What is the target? It is an SMI1/KNR4 family protein from Streptomyces, and the sequence used here may be only one domain of it. The binder is a minibinder of 89 residues. All structures here are computed models, and every change in binding is a prediction, not a measurement.

Target sequence: MADPTRSAWFNRMTATGLTVSGDPAPVGVPSVIEAMQSVANWEVQPVAEVPLSHPEALQEVDRQWYTQATHNGLFGEGNSFLLSISGSGSSAFGWVVVKWVPGAELAPRLARAEEGLDFVAMSMDGRVVCAVTEEEYEYWIVVQHLR

Starting binder sequence: MSLRERLDRFLDALMLEAQGKILAAMERVPPENAVESLRKMFKAYTKYRRHVEQFIDDYLSGEIETLEERLARIEADAAEFEAAVEAAV

Modelled complex:
């Protein structure tokens, strides 16, 4: 039986409908905190904003994020990417290797949790960071190219 | 220098001070809290910056009806930001 704490963390990720891999993150890519510092940066502007008042705000966040992720090359082989969600496990477990599959819903499913919908994603090669953050009046979609 | 330029420079100085506090806090935050602490501090910073910007814009346009209420909101935002920084360490 897997470690209950680690299993609980992975279960929170699978609730989004993603396939969660047990594989370790690639060696030599930026850490979660390094990626977070690239998007939580006072010089950064969001590539898209979705008002909280939008009738289908969370669905629109997913649509906008997925479009930006696809356009900027976030998804690797088998639609794989690195994910870190809000919560105490983000620093403890670092990047989780996941795969996007039909029916996945990141923002709507993460928003159900008390920890909130914020997340940071990175390409398997460490070159692209895509993130979503809830701000005071809108959601921000942020993209940064590293390396 | 125009009033707008003076107020913009005041905003810049406030934001530089806040940015420095985030950077100093990140040097002291336990590694196991680093990601969540940065997220929370940056959200409080963004809110604080926005409200000061809104105040400056409204003041210069003559749209401020109750100065006391607007200043109290800014003071509350600054306090919220400071609390986020303190909690991070």
């Amino acid at each position: 039986m897997a470690d209950p704490t680690r299993s609980a963390w992975f279960n929170r990720m699978t609730a989004t409908g993603l396939t969660v891999s047990g594989d370790p993150a690639p060696v030599g890519v930026p850490s979660v905190i390094e990626a977070m510092q690239s998007v939580a940066n006072w010089e950064v502007q969001p590539v898209a904003e979705v008002p909280l008042s939008h009738p289908e705000a969370l669905q629109e966040v997913d649509r906008q994020w997925y479009t930006q992720a696809t356009h900027n090359g976030l998804f690797g082989e088998g639609n794989s990417f690195l994910l870190s969600i809000s919560g105490s496990g983000s620093s403890a477990f670092g990047w989780v290797v996941v795969k996007w599959v039909p029916g996945a819903e990141l923002a709507p499913r993460l928003a159900r949790a008390e920890e909130g919908l914020d997340f940071v994603a990175m390409s398997m090669d460490g070159r692209v960071v895509c993130a979503v953050t809830e701000e005071e009046y809108e959601y921000w979609i942020v993209v940064q190219h590293l390396r | 220098m125009s009033l707008r330029e003076r107020l913009d420079r005041f905003l810049d100085a406030l934001m530089l001070e806040a940015q420095g506090k985030i950077l100093a806090a990140m040097e002291r935050v336990p590694p196991e809290n680093a990601v969540e602490s940065l997220r929370k501090m940056f959200k409080a910073y963004t809110k604080y910056r926005r409200h000061v910007e809104q105040f400056i814009d409204d003041y210069l346009s003559g749209e401020i009806e109750t100065l006391e209420e607007r200043l109290a909101r800014i003071e509350a935002d600054a306090a919220e930001f400071e609390a986020a920084v303190e909690a991070a360490v």

Where does the binder sit? Its first two helices cover a site with three kinds of surface. One is greasy: the target's V32, I33 and M36 on a helix, and W42 in the loop beyond. One is small and polar, running from S86 to S91. The third is acidic, with D118, E134, E135, E136 and E138. At the start, binder residues Q19, I22, L23, F42 and Y45 gather around the target's W42, V35 and L38 cover the greasy helix, E36 reaches G87 and S90, and R39, K43 and R50 pair with acidic residues or lie close to them. The starting design is the first incumbent, and each round is judged against the incumbent of the moment.

## Round 1: E32T

What happens when the glutamate in the loop before the binder's second helix becomes threonine? E32T underperforms the incumbent in silico, so the incumbent stays. In the old model, the backbone of E32 hydrogen-bonds to the target's S91. With T32 only a faint contact with S91 is left, and farther along, the binder's R50 no longer packs on Y137. The lost backbone bond may account for the drop, though the contacts don't show why a new side chain should disturb it.

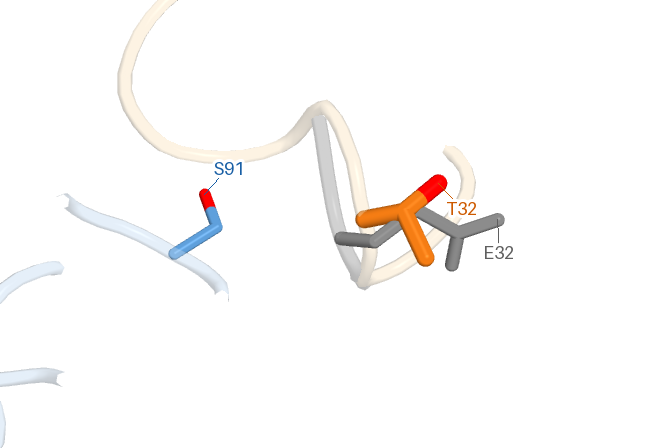
The substitution E32T in close-up, with the old side chain in gray, the new one in orange and the target's S91 in blue. Only one of the repeated predictions is pictured each time, with dashes for its possible hydrogen bonds; the text follows the consensus of the predictions, so the two can differ.

## Round 2: L23W/E36H/R39Y/R50N

Can one residue on the first helix and three on the second be exchanged together? L23W/E36H/R39Y/R50N is predicted to bind far more weakly, and the incumbent stays. The model no longer settles on a trustworthy way of docking, so the new side chains have no contacts worth reading. In the incumbent, L23 packs on the target's W42, E36 hydrogen-bonds to S90 and the backbone of G87, R39 lies against M36 and D118, and R50 forms a salt bridge with E138. Two positive charges facing an acidic surface are gone, which probably hurts, but the round can't divide the blame.

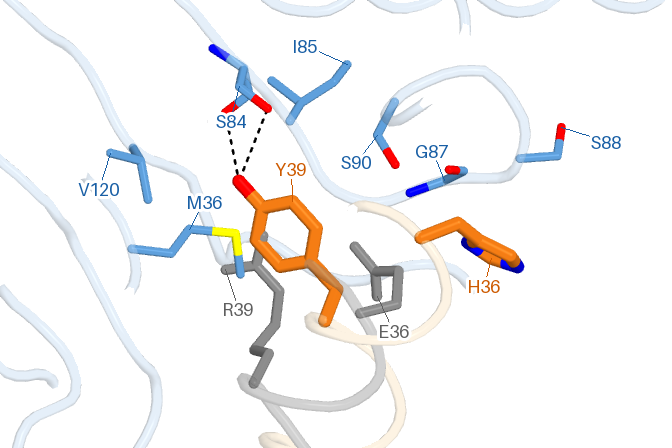
The substitutions E36H and R39Y in close-up, with the target's M36, S84, I85, G87, S88, S90 and V120.

## Round 3: L38K/R39I/R73G

What if the neighbors L38 and R39 swap character, greasy to charged and charged to greasy, while R73 on the third helix becomes glycine? Computed binding goes down by a wide margin for L38K/R39I/R73G, and the incumbent stays. L38 had packed on the target's I33, M36, Q37 and A40; K38 only grazes Q37 and A40. R39 had hydrogen-bonded to S86 and packed on M36 and D118, while I39 makes only slight contact with M36 and A40. The binder shifts, and V35 loses its backbone bond to S91. New salt bridges from K47 and R50 don't make up for this. A charge on greasy ground is a likely problem; position 73 touches nothing before or after.

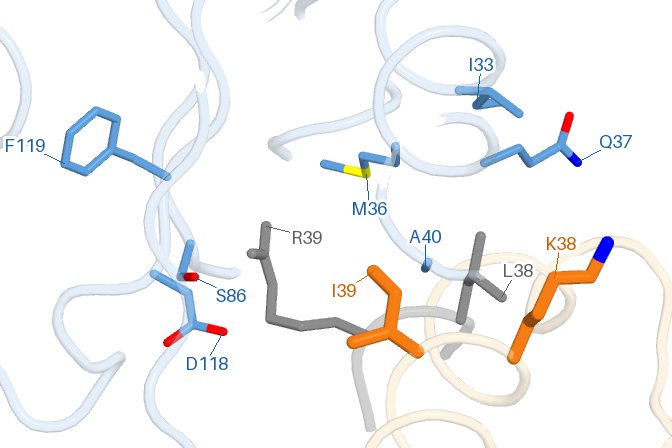
The substitutions L38K and R39I in close-up, with the target's I33, M36, Q37, A40, S86, D118 and F119.

## Round 4: Q19S/R39P/F42L

How does the interface take three smaller side chains, at Q19 on the first helix and at R39 and F42 on the second? Q19S/R39P/F42L underperforms badly in silico, leaving the incumbent in place. No dependable docked model emerges. Before, Q19 and F42 both pack on the target's W42, F42 also covers A40 and N41, and R39 reaches S86, M36 and D118. The round removes bulk around W42 and the positive charge near D118, either of which may matter; it can't say which matters more.

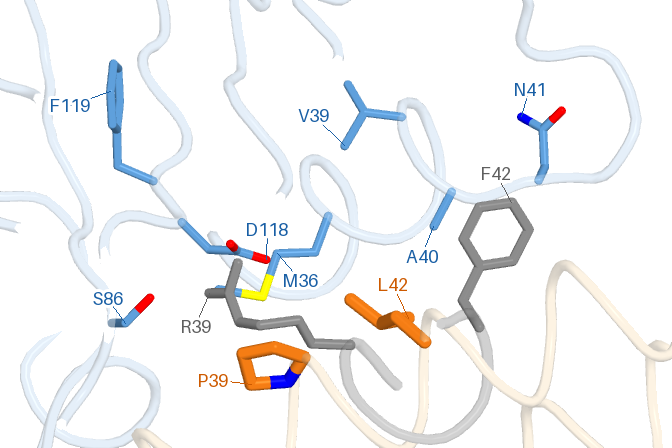
The substitutions R39P and F42L in close-up, with the target's M36, V39, A40, N41, S86, D118 and F119.

## Round 5: E36N/R39D/F42W

What if three second-helix positions change at once, with a charge removed at 36, a charge reversed at 39 and a larger ring at 42? E36N/R39D/F42W is predicted to diminish binding greatly, and the incumbent is kept. Again the docked arrangement can't be trusted. R39 had packed beside the target's D118, so an aspartate there would set two negative charges near each other, a plausible source of trouble. E36's bonds to G87 and S90, and F42's packing on A40, N41 and W42, are also put at risk, so the cause stays shared.

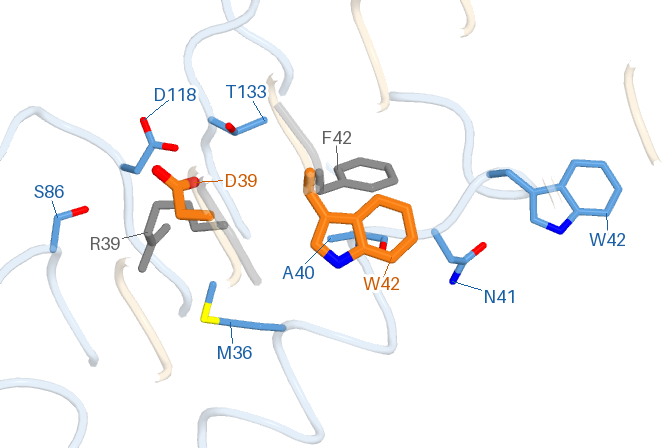
The substitutions R39D and F42W in close-up, with the target's M36, A40, N41, W42, S86, D118 and T133.

## Round 6: Q19I/I22V/F42M

Can the residues around the target's W42 be traded for other greasy ones? Q19I/I22V/F42M is predicted to bind more weakly, and the incumbent stays. I19 still packs on W42, but V22 has no lasting contact and M42 keeps only A40 of the three residues F42 had covered. L23 also comes away from W42. The binder's D12 now packs there, and R50 moves from Y137 to W140. Thinner cover over W42 may explain the loss, with no one substitution singled out.

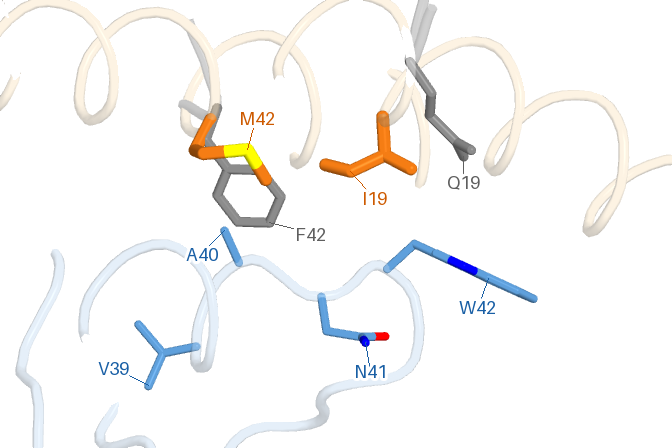
The substitutions Q19I and F42M in close-up, with the target's V39, A40, N41 and W42.

## Round 7: L38Y

Does a tyrosine fit where L38 covers the target's greasy helix? L38Y leaves computed binding about level, so the incumbent is not replaced. Y38 packs on the same four target residues, I33, M36, Q37 and A40, and adds a hydrogen bond to the backbone of A40. Elsewhere, Q19 loses its bond to W42, T46 its packing on W140 and R50 its packing on Y137. The gain and the losses may roughly cancel.

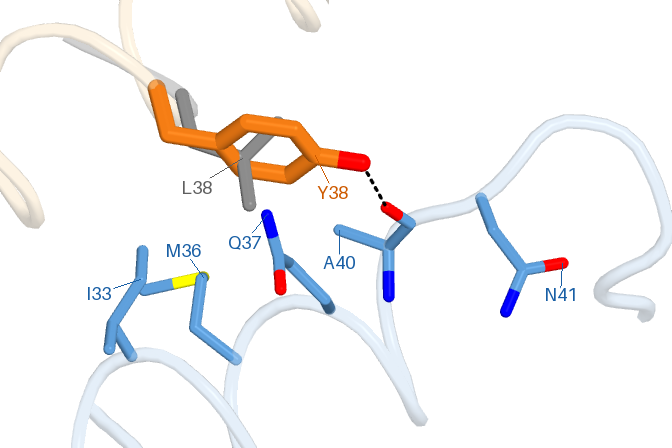
The substitution L38Y in close-up, with the target's I33, M36, Q37, A40 and N41.

## Round 8: R50G

How much rests on the arginine near the end of the second helix? For R50G, computed binding falls steeply, and the incumbent stays. R50 had packed on the target's Y137 and formed a salt bridge with E138. Glycine has no side chain to do either, and the model loses its confident docking. As the only substitution in the round, it suggests that this long positive side chain matters a great deal.

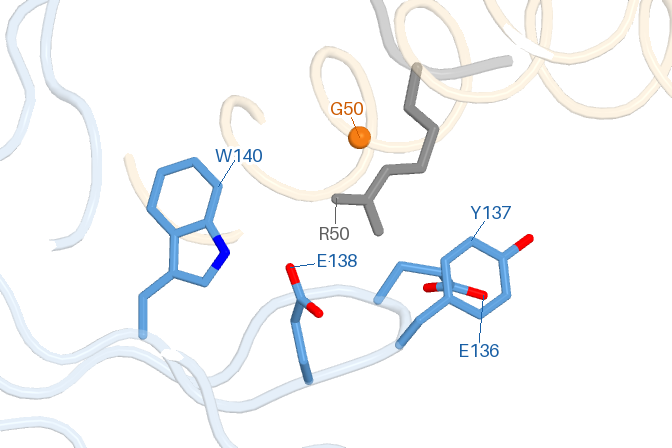
The substitution R50G in close-up, with the target's E136, Y137, E138 and W140.

## Round 9: E36W

Could a large aromatic residue replace the glutamate at 36, facing the target's small polar stretch? E36W is predicted to bind far more weakly, and the incumbent holds. Here the docking survives. W36 packs on S86 and G87 as E36 did, and also on E115. What goes missing are the hydrogen bonds to S90 and to the backbone of G87. Extra surface contact apparently doesn't replace those polar links.

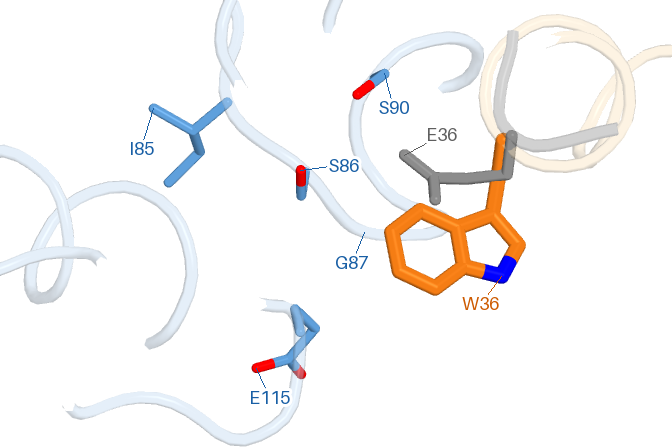
The substitution E36W in close-up, with the target's I85, S86, G87, S90 and E115.

## Round 10: P31A

Does the proline in the loop between the first two helices matter? P31A makes almost no difference to computed binding, and the incumbent stays. Both P31 and A31 come only marginally near the target's S91. With so little contact to lose, a flat result is unsurprising.

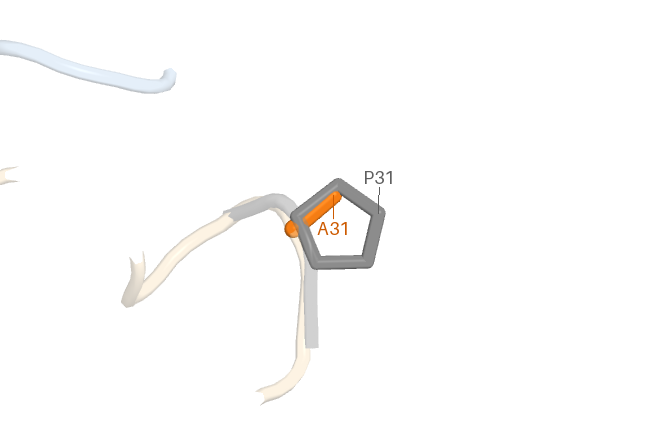
The substitution P31A in close-up, with no target residue near enough to be drawn.

## Round 11: T46R

What does a long, positive side chain do at position 46, midway along the second helix? T46R outperforms the incumbent in silico and becomes the new one. T46 had packed on the target's W140. R46 keeps that contact, packs on E135 and forms a salt bridge with it. Q19's hydrogen bond to W42 and L38's packing on M36 disappear, yet the balance is favorable. Opposite charges meeting at E135 are the likely reason.

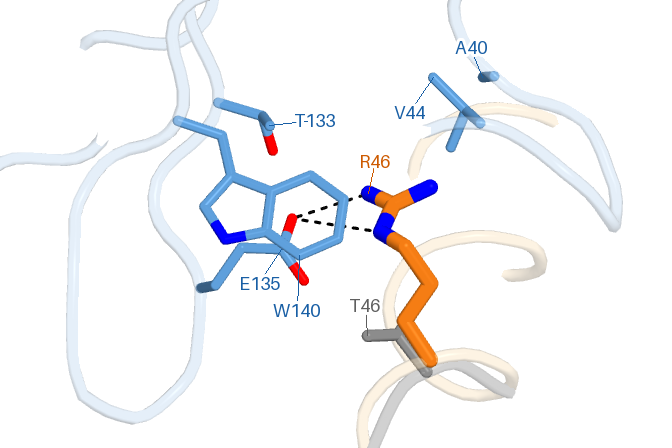
The substitution T46R in close-up, with the target's A40, V44, T133, E135 and W140.

## Round 12: I22V/A34E/F42M/K47R

What comes of four substitutions together, one on the first helix and three on the second? I22V/A34E/F42M/K47R is predicted to boost binding and is carried forward as the incumbent. V22 still packs on the target's W42. M42 covers A40 and W42 but not N41. E34 gives up A34's backbone bond to S91, and E36 its bond to S90. R47 packs on E136 as K47 did and adds a salt bridge, while L38 regains M36. The new charge pairing may help, but the round can't isolate it.

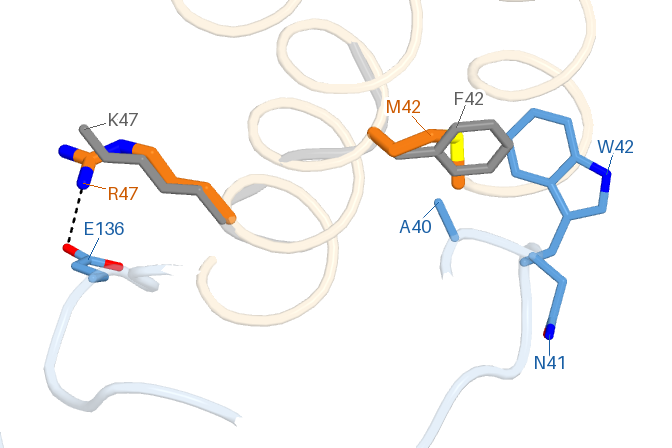
The substitutions F42M and K47R in close-up, with the target's A40, N41, W42 and E136.

## Round 13: E34D/E36A/M42K/R50Q

What if four second-helix positions change, two of them losing a charge and one gaining one? E34D/E36A/M42K/R50Q is predicted to bind far more weakly, so the incumbent stays. The model gives no reliable docking. E36's bond to the backbone of G87 and R50's salt bridge with E138 have no equal in alanine and uncharged glutamine, and K42 puts a charge where M42 packs on A40 and W42. Each is a reasonable suspect; none is isolated.

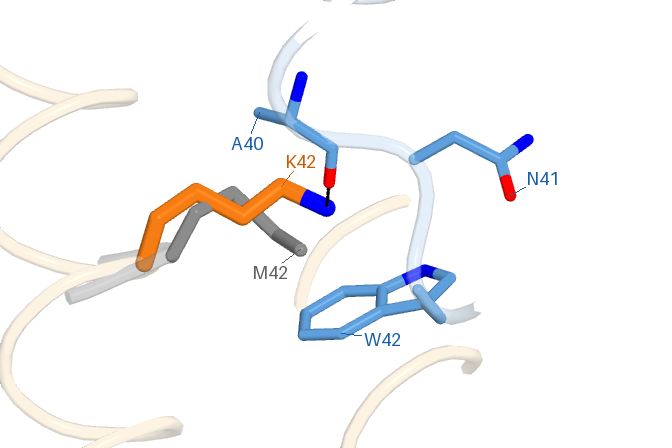
The substitution M42K in close-up, with the target's A40, N41 and W42.

## Round 14: Q19L

Would leucine serve in place of Q19, beside the target's W42? Q19L sharply lowers computed binding, and the incumbent stays. Q19 packs on W42, whereas L19 only skims it, and V22 and L23 lose their packing there too. Three contacts with one aromatic residue weaken together, which probably explains much of the fall. Being greasy is evidently not enough here.

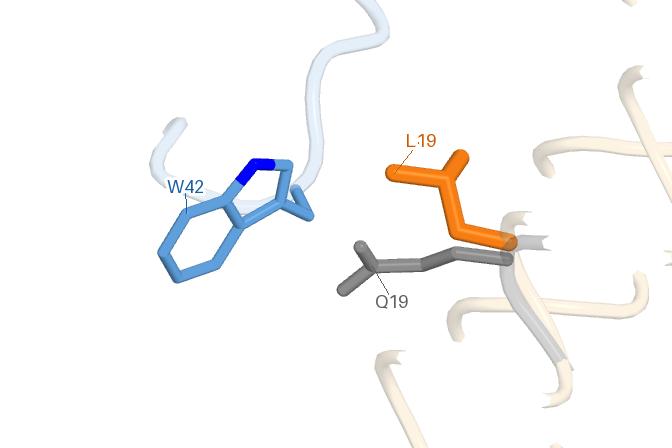
The substitution Q19L in close-up, with the target's W42.

## Round 15: N33D

Can N33, just ahead of the second helix, take on a negative charge? N33D underperforms in silico, and the incumbent stays. Both N33 and D33 make only a passing contact with the target's S91, and no other contact changes. The contacts leave this result unexplained.

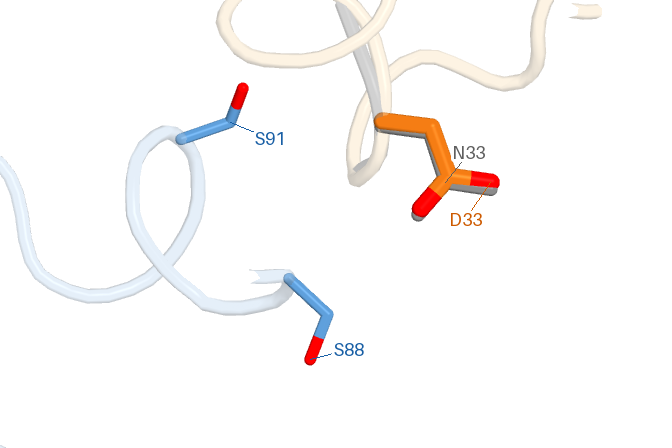
The substitution N33D in close-up, with the target's S88 and S91.

## Round 16: E34D

What if the glutamate at 34 is shortened to aspartate, keeping its charge? E34D is predicted to diminish binding, so the incumbent remains. Oddly, the contacts look better: E34 only touches the target's I33 and S91 lightly, while D34 packs on I33 and hydrogen-bonds to S91. Nothing in them accounts for the drop.

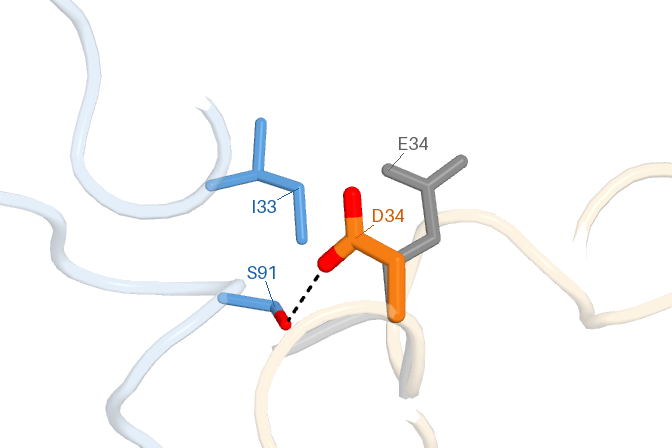
The substitution E34D in close-up, with the target's I33 and S91.

## Round 17: E36T/R39N/R46T

Can three charged residues of the second helix give way to smaller, neutral ones? Computed binding goes down with E36T/R39N/R46T, and the incumbent stays. T36 has only a weak contact with the target's G87. N39 keeps M36 and a hydrogen bond to D118 but loses the salt bridge there and the bond to S86. T46 keeps W140 but not E135. Losing two salt bridges to acidic residues likely costs something, though the shares can't be separated.

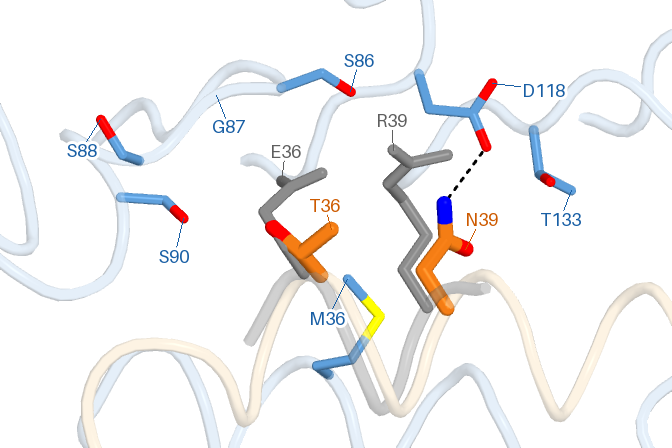
The substitutions E36T and R39N in close-up, with the target's M36, S86, G87, S88, S90, D118 and T133.

## Round 18: L38A

How much of the side chain at 38 is needed? L38A is predicted to bind more weakly, and the incumbent stays. L38 packs on the target's I33, M36 and Q37, while A38 makes just a light contact with I33. E36 regains its bond to S90, without rescuing the result. Alanine is probably too small to cover this greasy patch.

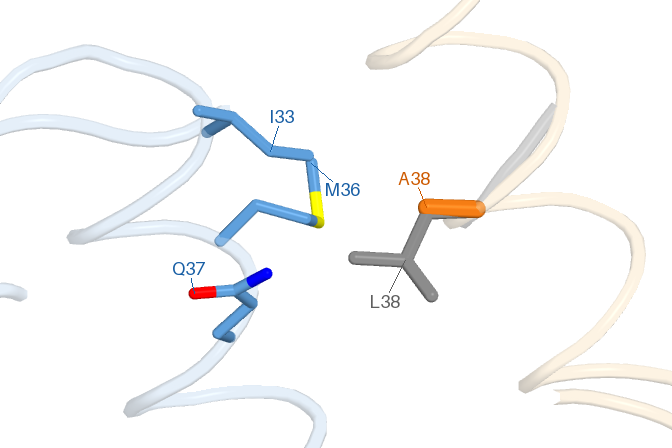
The substitution L38A in close-up, with the target's I33, M36 and Q37.

## Round 19: L38Y/R70L/V85L

What if tyrosine at 38 is joined by two leucines on the third helix? L38Y/R70L/V85L outperforms the incumbent in silico and takes its place. Y38 packs on the target's I33, M36, Q37 and A40 and hydrogen-bonds to the backbone of A40. M42 regains N41, and the binder's R49 bonds to the backbone of W42, while R46 no longer packs on E135. Positions 70 and 85 touch nothing on the target, so any effect they have would be indirect. The wider reach of Y38 may help, but the three aren't tested apart here.

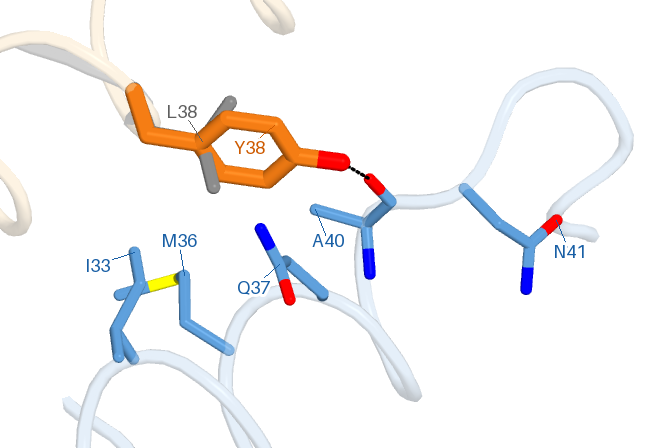
The substitution L38Y in close-up, with the target's I33, M36, Q37, A40 and N41.

## The design that stands

Which design is best overall? It is the last incumbent, predicted to bind far more tightly than the start. It carries I22V, A34E, L38Y, F42M, T46R, K47R, R70L and V85L.

Final binder sequence: MSLRERLDRFLDALMLEAQGKVLAAMERVPPENEVESYRKMMKAYRRYRRHVEQFIDDYLSGEIETLEELLARIEADAAEFEAALEAAV

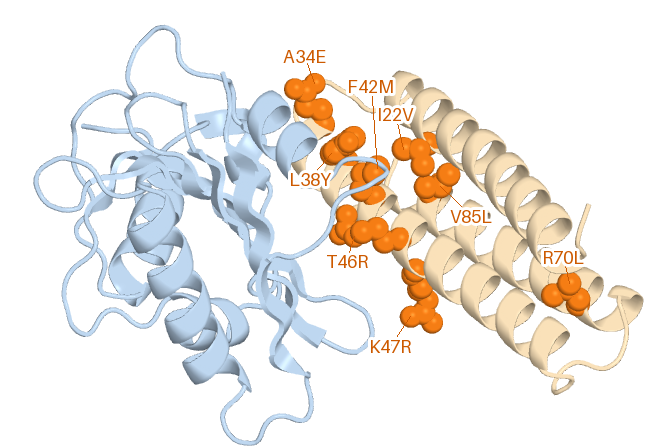
The whole final complex, with the target in pale blue, the binder in pale orange and the side chains that differ from the start as orange spheres.

## What this target wants

Which positions carry the interface? The predictions favor a second helix that does most of the work, with the first helix closing over the target's W42.

What suits the acidic side? Long positive side chains. Arginine at 50 has the clearest support, since glycine alone there is heavily penalized. Arginine at 46 helps by itself. Arginine at 39 is lost only in losing rounds, always with other changes, and arginine at 47 arrives in a winning group, so both cases are suggestive. K43 pairs with D118 but is never varied.

What suits the greasy side? Position 38 needs a sizable side chain: leucine and tyrosine both serve, alanine is too small, and lysine appears only in a failed group. Around W42, keep glutamine at 19, since leucine alone does badly. Valine at 22 and methionine at 42 are each seen in both a losing and a winning group, so they are tolerated, not proven better.

What suits the small polar stretch? Glutamate at 36, which bonds to the backbone of G87; tryptophan alone there is much worse. Keep E32, N33 and E34 too, although the contacts don't explain the last two.

What should be avoided? The predictions warn against removing positive charge opposite the acidic residues, trading E36's hydrogen bonds for bulk, and thinning the cover over W42. They also advise against judging by contact counts alone: E34D gains contacts and still ranks lower.